# Fitting a helical minibinder to a YwgA family protein

How do you cover a greasy protein surface without burying the polar groups scattered across it? That is the problem at this site on a YwgA family protein from Shouchella, where leucines, methionines and aromatic rings lie alongside arginine, glutamate and asparagine. Nonpolar side chains need a close fit, while polar ones need either a partner or access to water.

Target sequence: MLRDHLNVLTLFAMSGEIVGRKKLQKMVYIAKQMGYPFNERYHFHRYGPYSDELTVRLEELCNLGFLIESEEDKGHYSQYRYTLSPQGQAFLEMYHPPVVGYKDLCQSLNSQSARFLELLSTILYFSDLEEGARREKIRQLKKKQNYSDDDFDEAHTYLQKLAQVVASA

Starting minibinder, 74 residues: GLSPAQLRRRKREIERQQDRALEDLVRLAAEHKRAREAGDPALAARNSRGMAVLLEELKELFKQLGAVEAEMRQ

Computed backbone of the complex, before any changes:
Amino acid sequence: MLRDHLNVLTLFAMSGEIVGRKKLQKMVYIAKQMGYPFNERYHFHRYGPYSDELTVRLEELCNLGFLIESEEDKGHYSQYRYTLSPQGQAFLEMYHPPVVGYKDLCQSLNSQSARFLELLSTILYFSDLEEGARREKIRQLKKKQNYSDDDFDEAHTYLQKLAQVVASA
Amino acid sequence: GLSPAQLRRRKREIERQQDRALEDLVRLAAEHKRAREAGDPALAARNSRGMAVLLEELKELFKQLGAVEAEMRQ
């Protein structure tokens, strides 16, 4: 319980502002697959890997005043921005959480587009499939995203880079 | 001093107390939000005071956990 809240707060302390609920879900999923000690369970959803437990955790952190959610009306959709509050920062400083070695991972993920993170998270979710079968399955599931072979090649190269970042931390 | 097994047991006890305090804090925070939305400042103030007490309890438990972890390293 407490550790789960601290791990999510630490993500924001390392990443800074995260823009977009869908992006945040994918960042947490990818970080978890790379060894970040998230316990939130994920299921495959229309928009890729998704965790209801993470959604509840974020609401709890906002209610506690440790996380700030701001909504921006973009006309056709709402964009949500998440930042660590001064109270959340003070709470983290009291506990001194042990996940500091993941800072480069989290910052790299936050610098990527939501579209790219969707591809990465979907690749990781179907990691038990052979690459050719996986690529075809993802292309069919994510037809509207129109992922090219170049998109997949870039994604595989980036995942190798992330593994090196985590191993060297 | 305590044995390694006794230190591990004490650590688990503190962690359970932290989890209970956080659980209460999460519940009070949700009630505080509802009180503000209902326009009930007296209830909101009471909830805020309860949250402050629980935050102080968490601070003390964290201090106790640090002492146990320091002894475990010896």
């Amino acid at each position: 319980m407490l550790r789960d809240h601290l791990n999510v707060l630490t993500l924001f302390a390392m990443s800074g502002e995260i823009v977009g609920r869908k992006k945040l879900q994918k960042m947490v999923y990818i970080a978890k697959q790379m060894g970040y000690p998230f316990n939130e369970r994920y299921h495959f959803h229309r928009y890729g890997p998704y965790s209801d437990e993470l959604t509840v955790r974020l609401e709890e952190l906002c209610n506690l005043g440790f996380l700030i959610e701001s909504e921006e009306d973009k006309g056709h959709y709402s964009q949500y921005r998440y930042t660590l509050s001064p109270q959340g920062q003070a709470f983290l400083e009291m506990y001194h959480p042990p996940v500091v070695g993941y800072k480069d991972l989290c910052q790299s993920l936050n610098s990527q587009s939501a579209r790219f993170l969707e591809l990465l998270s979907t690749i990781l979710y179907f990691s038990d499939l052979e690459e050719g079968a996986r690529r075809e399955k993802i292309r069919q599931l994510k037809k509207k995203q129109n992922y090219s072979d170049d998109d997949f090649d870039e994604a595989h190269t980036y995942l190798q880079k992330l593994a090196q970042v985590v191993a060297s931390a | 001093g305590l044995s390694p097994a006794q230190l591990r047991r004490r650590k688990r006890e503190i962690e359970r107390q932290q989890d209970r305090a956080l659980e209460d804090l999460v519940r009070l925070a949700a009630e505080h939000k509802r009180a503000r939305e209902a326009g009930d400042p007296a209830l909101a103030a009471r909830n805020s005071r309860g949250m402050a007490v629980l935050l102080e309890e968490l601070k003390e438990l964290f201090k106790q956990l640090g002492a146990v972890e320091a002894e475990m390293r010896q």

Every structure and outcome here is a computational prediction, not a measurement.

At the start, binder helix 1 lies against target residues M1, L2, H5, E60, N63 and L64, while helix 2 meets target F91 and M94. Each variant is made from the best design so far and compared with it.

## A30→I

Binder A30, on helix 1, only grazes target N63. Replacing it with isoleucine is predicted to be severely damaging, so alanine stays.

The variant has no reliable binding pose to inspect. One possibility is that a bulky, branched side chain cannot fit here without pushing the helix away from the target.

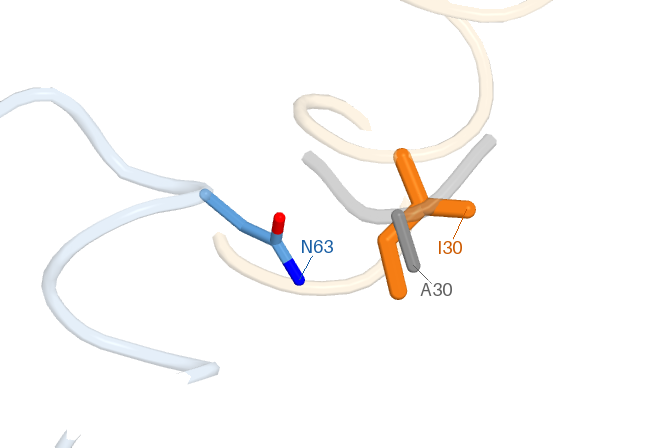
A30→I beside target N63, with the old side chain in gray, the new one in orange and target residues in blue. These views use one predicted model apiece and draw its polar contacts as dashes; the description keeps to bonds found in a majority of the models.

## V26→Q

One turn earlier, binder V26 rests against target E60. With glutamine in its place, the variant is far inferior by the score and is dropped.

The binder can no longer be placed with confidence. Glutamine is longer and more polar than valine, and it may bring an amide into a spot better suited to compact hydrocarbon.

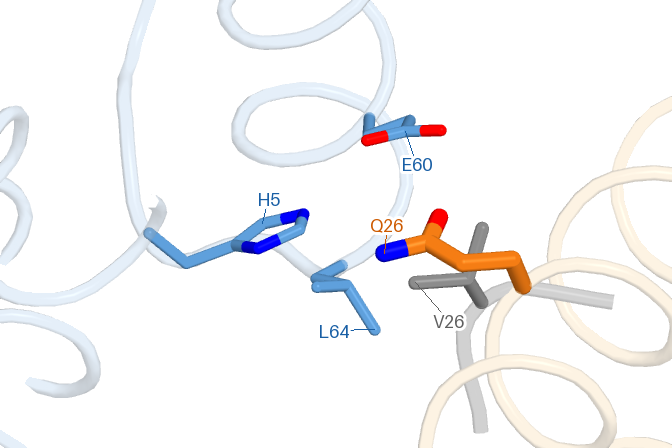
V26→Q with target H5, E60 and L64.

## L25→I

Binder L25, also on helix 1, sits against target L64. This change swaps it for its isomer, isoleucine. The modelled interface deteriorates sharply, and leucine is retained.

I25 still meets L64, so the contacts alone do not explain the loss. Isoleucine branches closer to the backbone, which may spoil the detailed fit, and it is also somewhat less favorable in a helix.

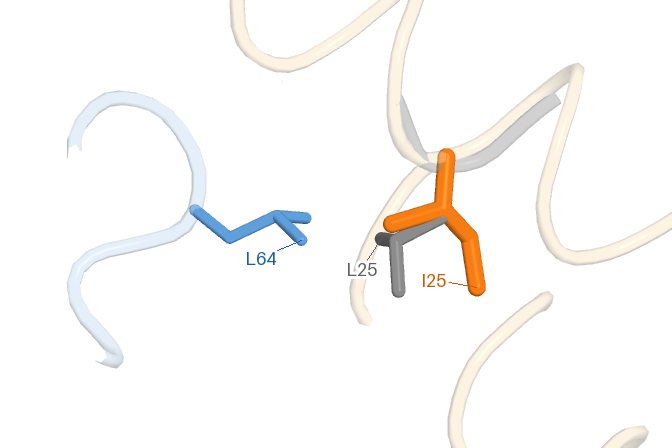
L25→I next to target L64.

## Q18→E

Binder Q18 on helix 1 leans on target L2. Glutamate keeps roughly the same shape and adds a negative charge. The change is expected to reduce affinity and is not kept.

E18 remains in contact with L2. The likely cost is holding a carboxylate beside a leucine, which screens it from water and offers nothing to pair with.

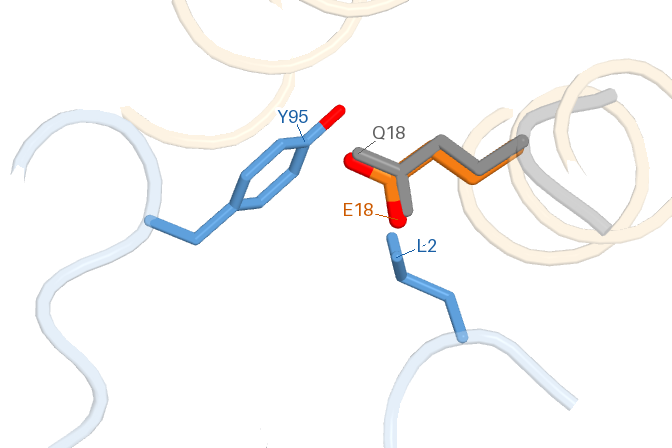
Q18→E with target L2 and Y95.

## Q18→H

Here the same glutamine, lying against target L2, gives way to a histidine ring. This variant is inferior by the score, leaving the starting sequence as the best design so far.

H18 touches target L2 and Y95 and forms a hydrogen bond with Y95. Elsewhere, however, binder D19 loses its contact with target M1 and its hydrogen bond to the L2 backbone, and binder L22 loses target H5. The ring seems to gain its local interactions by displacing the neighboring part of helix 1.

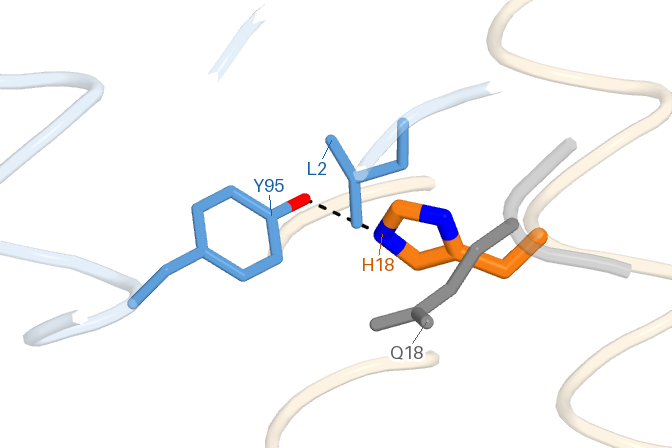
Q18→H with target L2 and Y95.

## Q18→G

Glycine removes the side chain with which binder Q18 contacts target L2. The modelled interface improves, and Q18→G is carried forward.

G18 only brushes L2, while F62 on binder helix 2 picks up a contact with target F91. Glycine usually costs helix stability, so something presumably compensates. Since glutamine, glutamate and histidine all fare worse, a reasonable inference is that clearing this position lets the helices settle more closely onto the target.

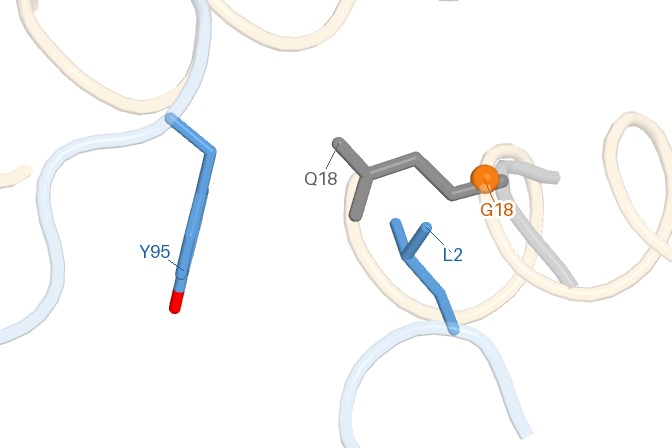
Q18→G with target L2 and Y95.

## M51→I

On helix 2, binder M51 makes marginal contact with target L64. Isoleucine here is predicted to be damaging, so methionine remains.

I51 has no consistent contact with the target. The shorter side chain may lack methionine's reach or pack less well within the binder, but the original contact is too faint to make either explanation firm.

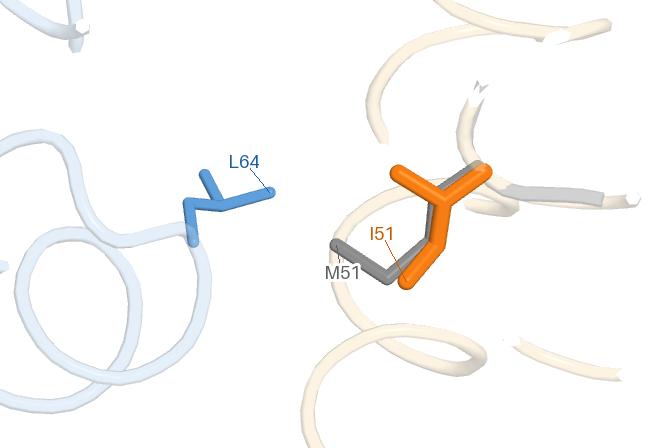
M51→I near target L64.

## L25→E

This change puts glutamate in place of binder L25, the leucine facing target L64. It is expected to reduce affinity greatly and is discarded.

No dependable pose emerges. Replacing a leucine pairing with a partly buried charge would probably both remove hydrophobic contact and impose a cost for stripping away water.

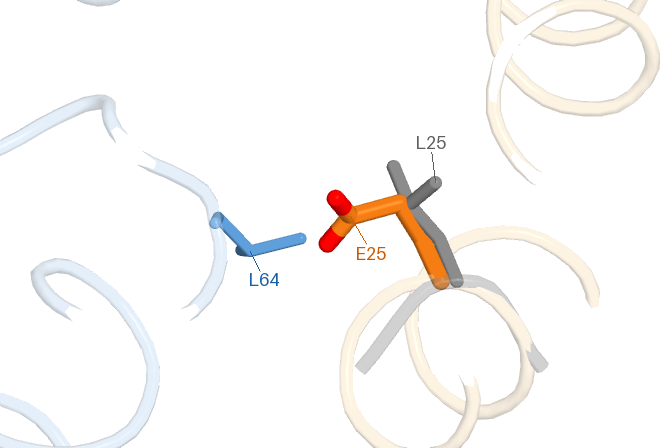
L25→E near target L64, with the variant laid onto the earlier design's pose.

## L25→F

Phenylalanine offers target L64 a larger, aromatic partner in place of binder L25. By the score, the result is far inferior, and L25 stays.

The bound arrangement is again uncertain, and the ring may simply be too large. With isoleucine, glutamate and phenylalanine all faring badly, this position appears to need leucine's shape as well as its hydrophobicity.

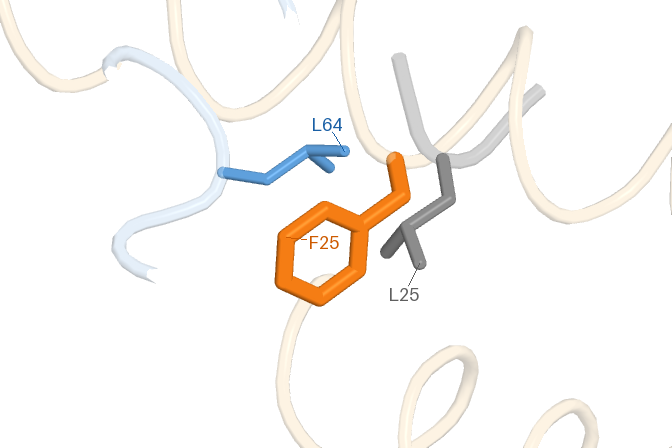
L25→F next to target L64.

## D19→G

Binder D19 on helix 1 lies against target M1 and hydrogen bonds to the backbone of target L2. When it becomes glycine, the modelled interface deteriorates severely, so aspartate is kept.

G19 retains only a glancing contact with L2. The lost hydrogen bond probably helps fix helix 1 against the target's N terminus, and consecutive glycines at 18 and 19 may also loosen the helix. Adjacent positions can respond very differently to the same substitution.

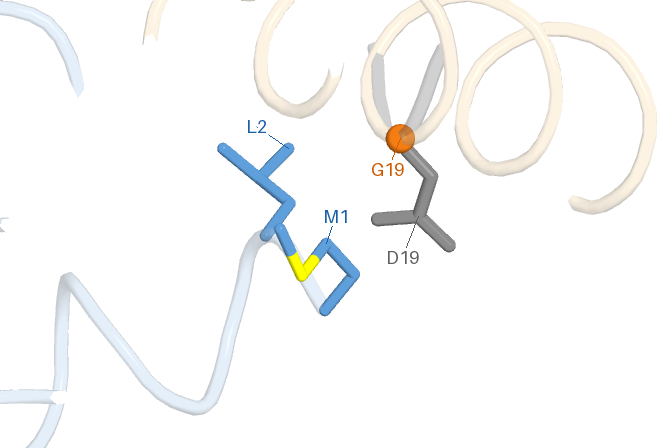
D19→G with target M1 and L2.

## F62→V

In the best design so far, binder F62 on helix 2 contacts target L2, F91, M94 and Y95. Changing it to the smaller valine is predicted to be advantageous, and F62→V joins Q18→G.

V62 keeps L2, F91 and Y95 but gives up M94. Along the same helix, binder L55 moves from target F91 to F66, binder L58 gains target L2, and binder E69 forms a salt bridge with target R3. The smaller side chain apparently lets helix 2 reseat, so the benefit may come largely from other positions.

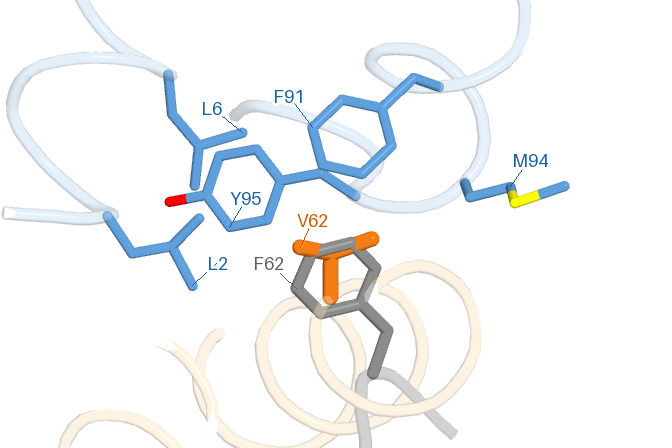
F62→V among target L2, L6, F91, M94 and Y95.

## L55→F

Binder L55 on helix 2 now rests on F66, in a target loop. Phenylalanine at this position is predicted to be tolerated, with essentially no difference in outcome, and the design keeps leucine.

F55 holds the F66 contact and also reaches target L64. There seems to be room for a ring here, but additional contact does not automatically make a better interface.

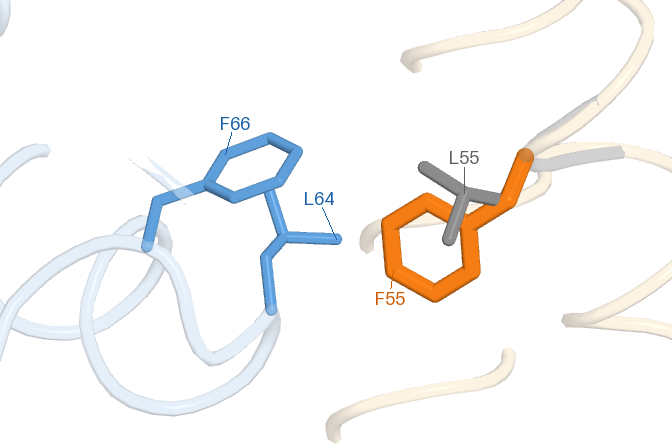
L55→F with target L64 and F66.

## E69→N

Near the end of helix 2, binder E69 pairs with target R3, and it both lies against and hydrogen bonds to target Y95. Asparagine is shorter and neutral. The change is expected to reduce affinity substantially and is not adopted.

N69 only skims target Y95, H96 and P98, with neither the salt bridge nor the hydrogen bond. Binder K11 is no longer close to the like charge of target R3, but any relief is evidently too small to compensate. Glutamate's charge and reach probably both matter, although this variant cannot separate them.

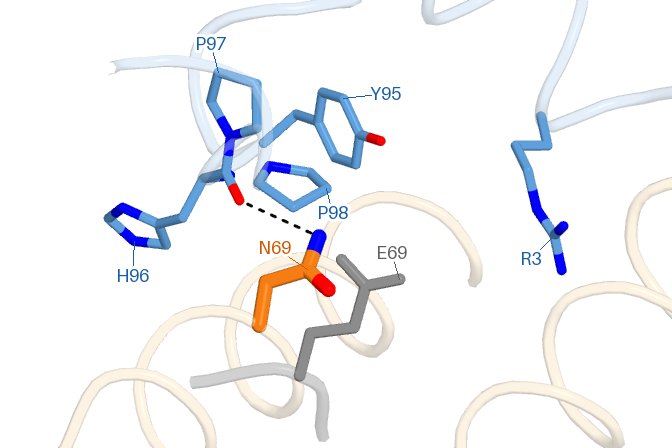
E69→N with target R3, Y95, H96, P97 and P98.

## G66→V

Binder G66 on helix 2 has only slight contact with target Y95. Giving it a valine side chain yields a variant that is inferior by the score, so glycine stays.

V66 does settle against Y95, while binder L55 gains target F91 and binder K63 gains target M94. In exchange, binder L65 and E69 both lose their hold on Y95, including the E69 hydrogen bond. Valine may act as a wedge, disrupting interactions worth more than those it adds.

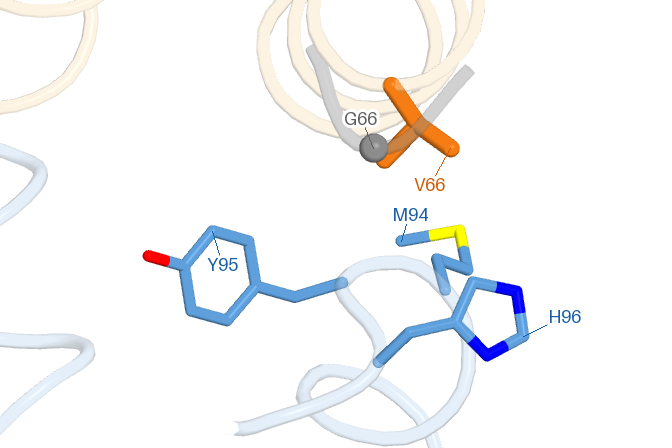
G66→V with target M94, Y95 and H96.

## V26→I

In the best design so far, binder V26 contacts target M1, E60 and L64. Isoleucine extends it by one carbon. The modelled interface is about as good as before, and valine is retained.

I26 keeps E60 and L64 while trading target M1 for H5. Set beside the glutamine result, which came from the starting design, this suggests that the position needs nonpolar character but allows some latitude in size.

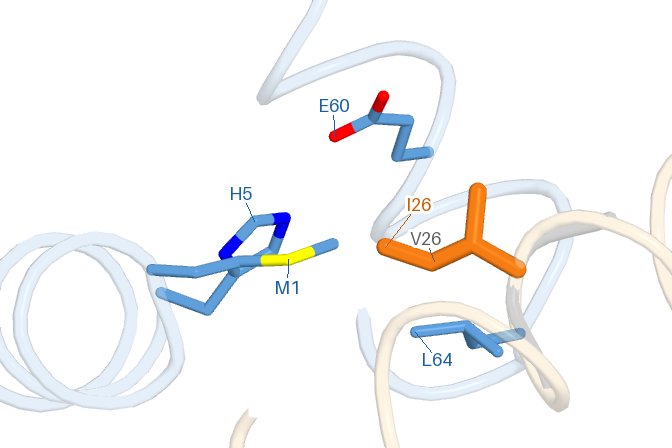
V26→I with target M1, H5, E60 and L64.

## The resulting design

The best design overall carries Q18→G and F62→V. It is far superior to the start by the score, and its interface is predicted with confidence.

Final sequence: GLSPAQLRRRKREIERQGDRALEDLVRLAAEHKRAREAGDPALAARNSRGMAVLLEELKELVKQLGAVEAEMRQ

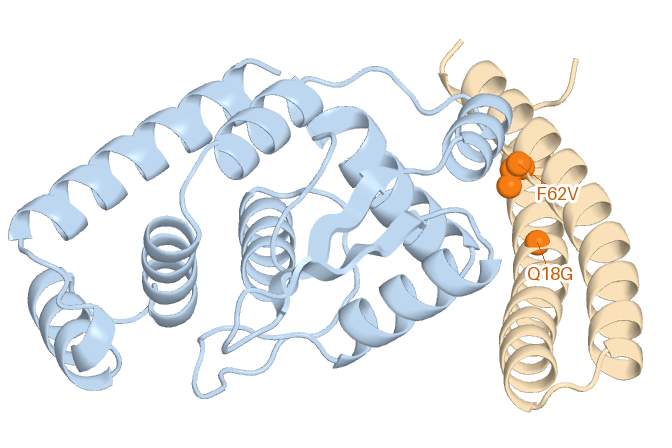
The whole final complex, with the target in pale blue, the binder in pale orange and the changed positions, Q18→G and F62→V, as orange spheres.

## What this target wants from a binder

On binder helix 1, the predictions favor aspartate at 19 to hydrogen bond to the target L2 backbone, leucine at 25 against target L64, and valine or isoleucine at 26. Small residues are preferred on either side, with glycine at 18 and alanine at 30. Binder L22, E23 and A29 also contact the target, and E15 pairs with target R3, though none of these is varied here.

On helix 2, they favor a nonpolar face made of L55, L58, V62 and L65, covering target L2, F66, F91 and Y95. Compact valine is preferred to phenylalanine at 62, whereas 55 accepts either leucine or phenylalanine. Glutamate at 69 supplies the polar link to target R3 and Y95, and glycine at 66 appears to leave room for it.

The predictions argue against polar side chains at binder positions 25 and 26, reshaping L25, swapping M51 for isoleucine, and removing the carboxylates at 19 and 69. They also discourage bulk at 18, 30 and 66, where a larger side chain may cost more in overall fit than it gains in local contact.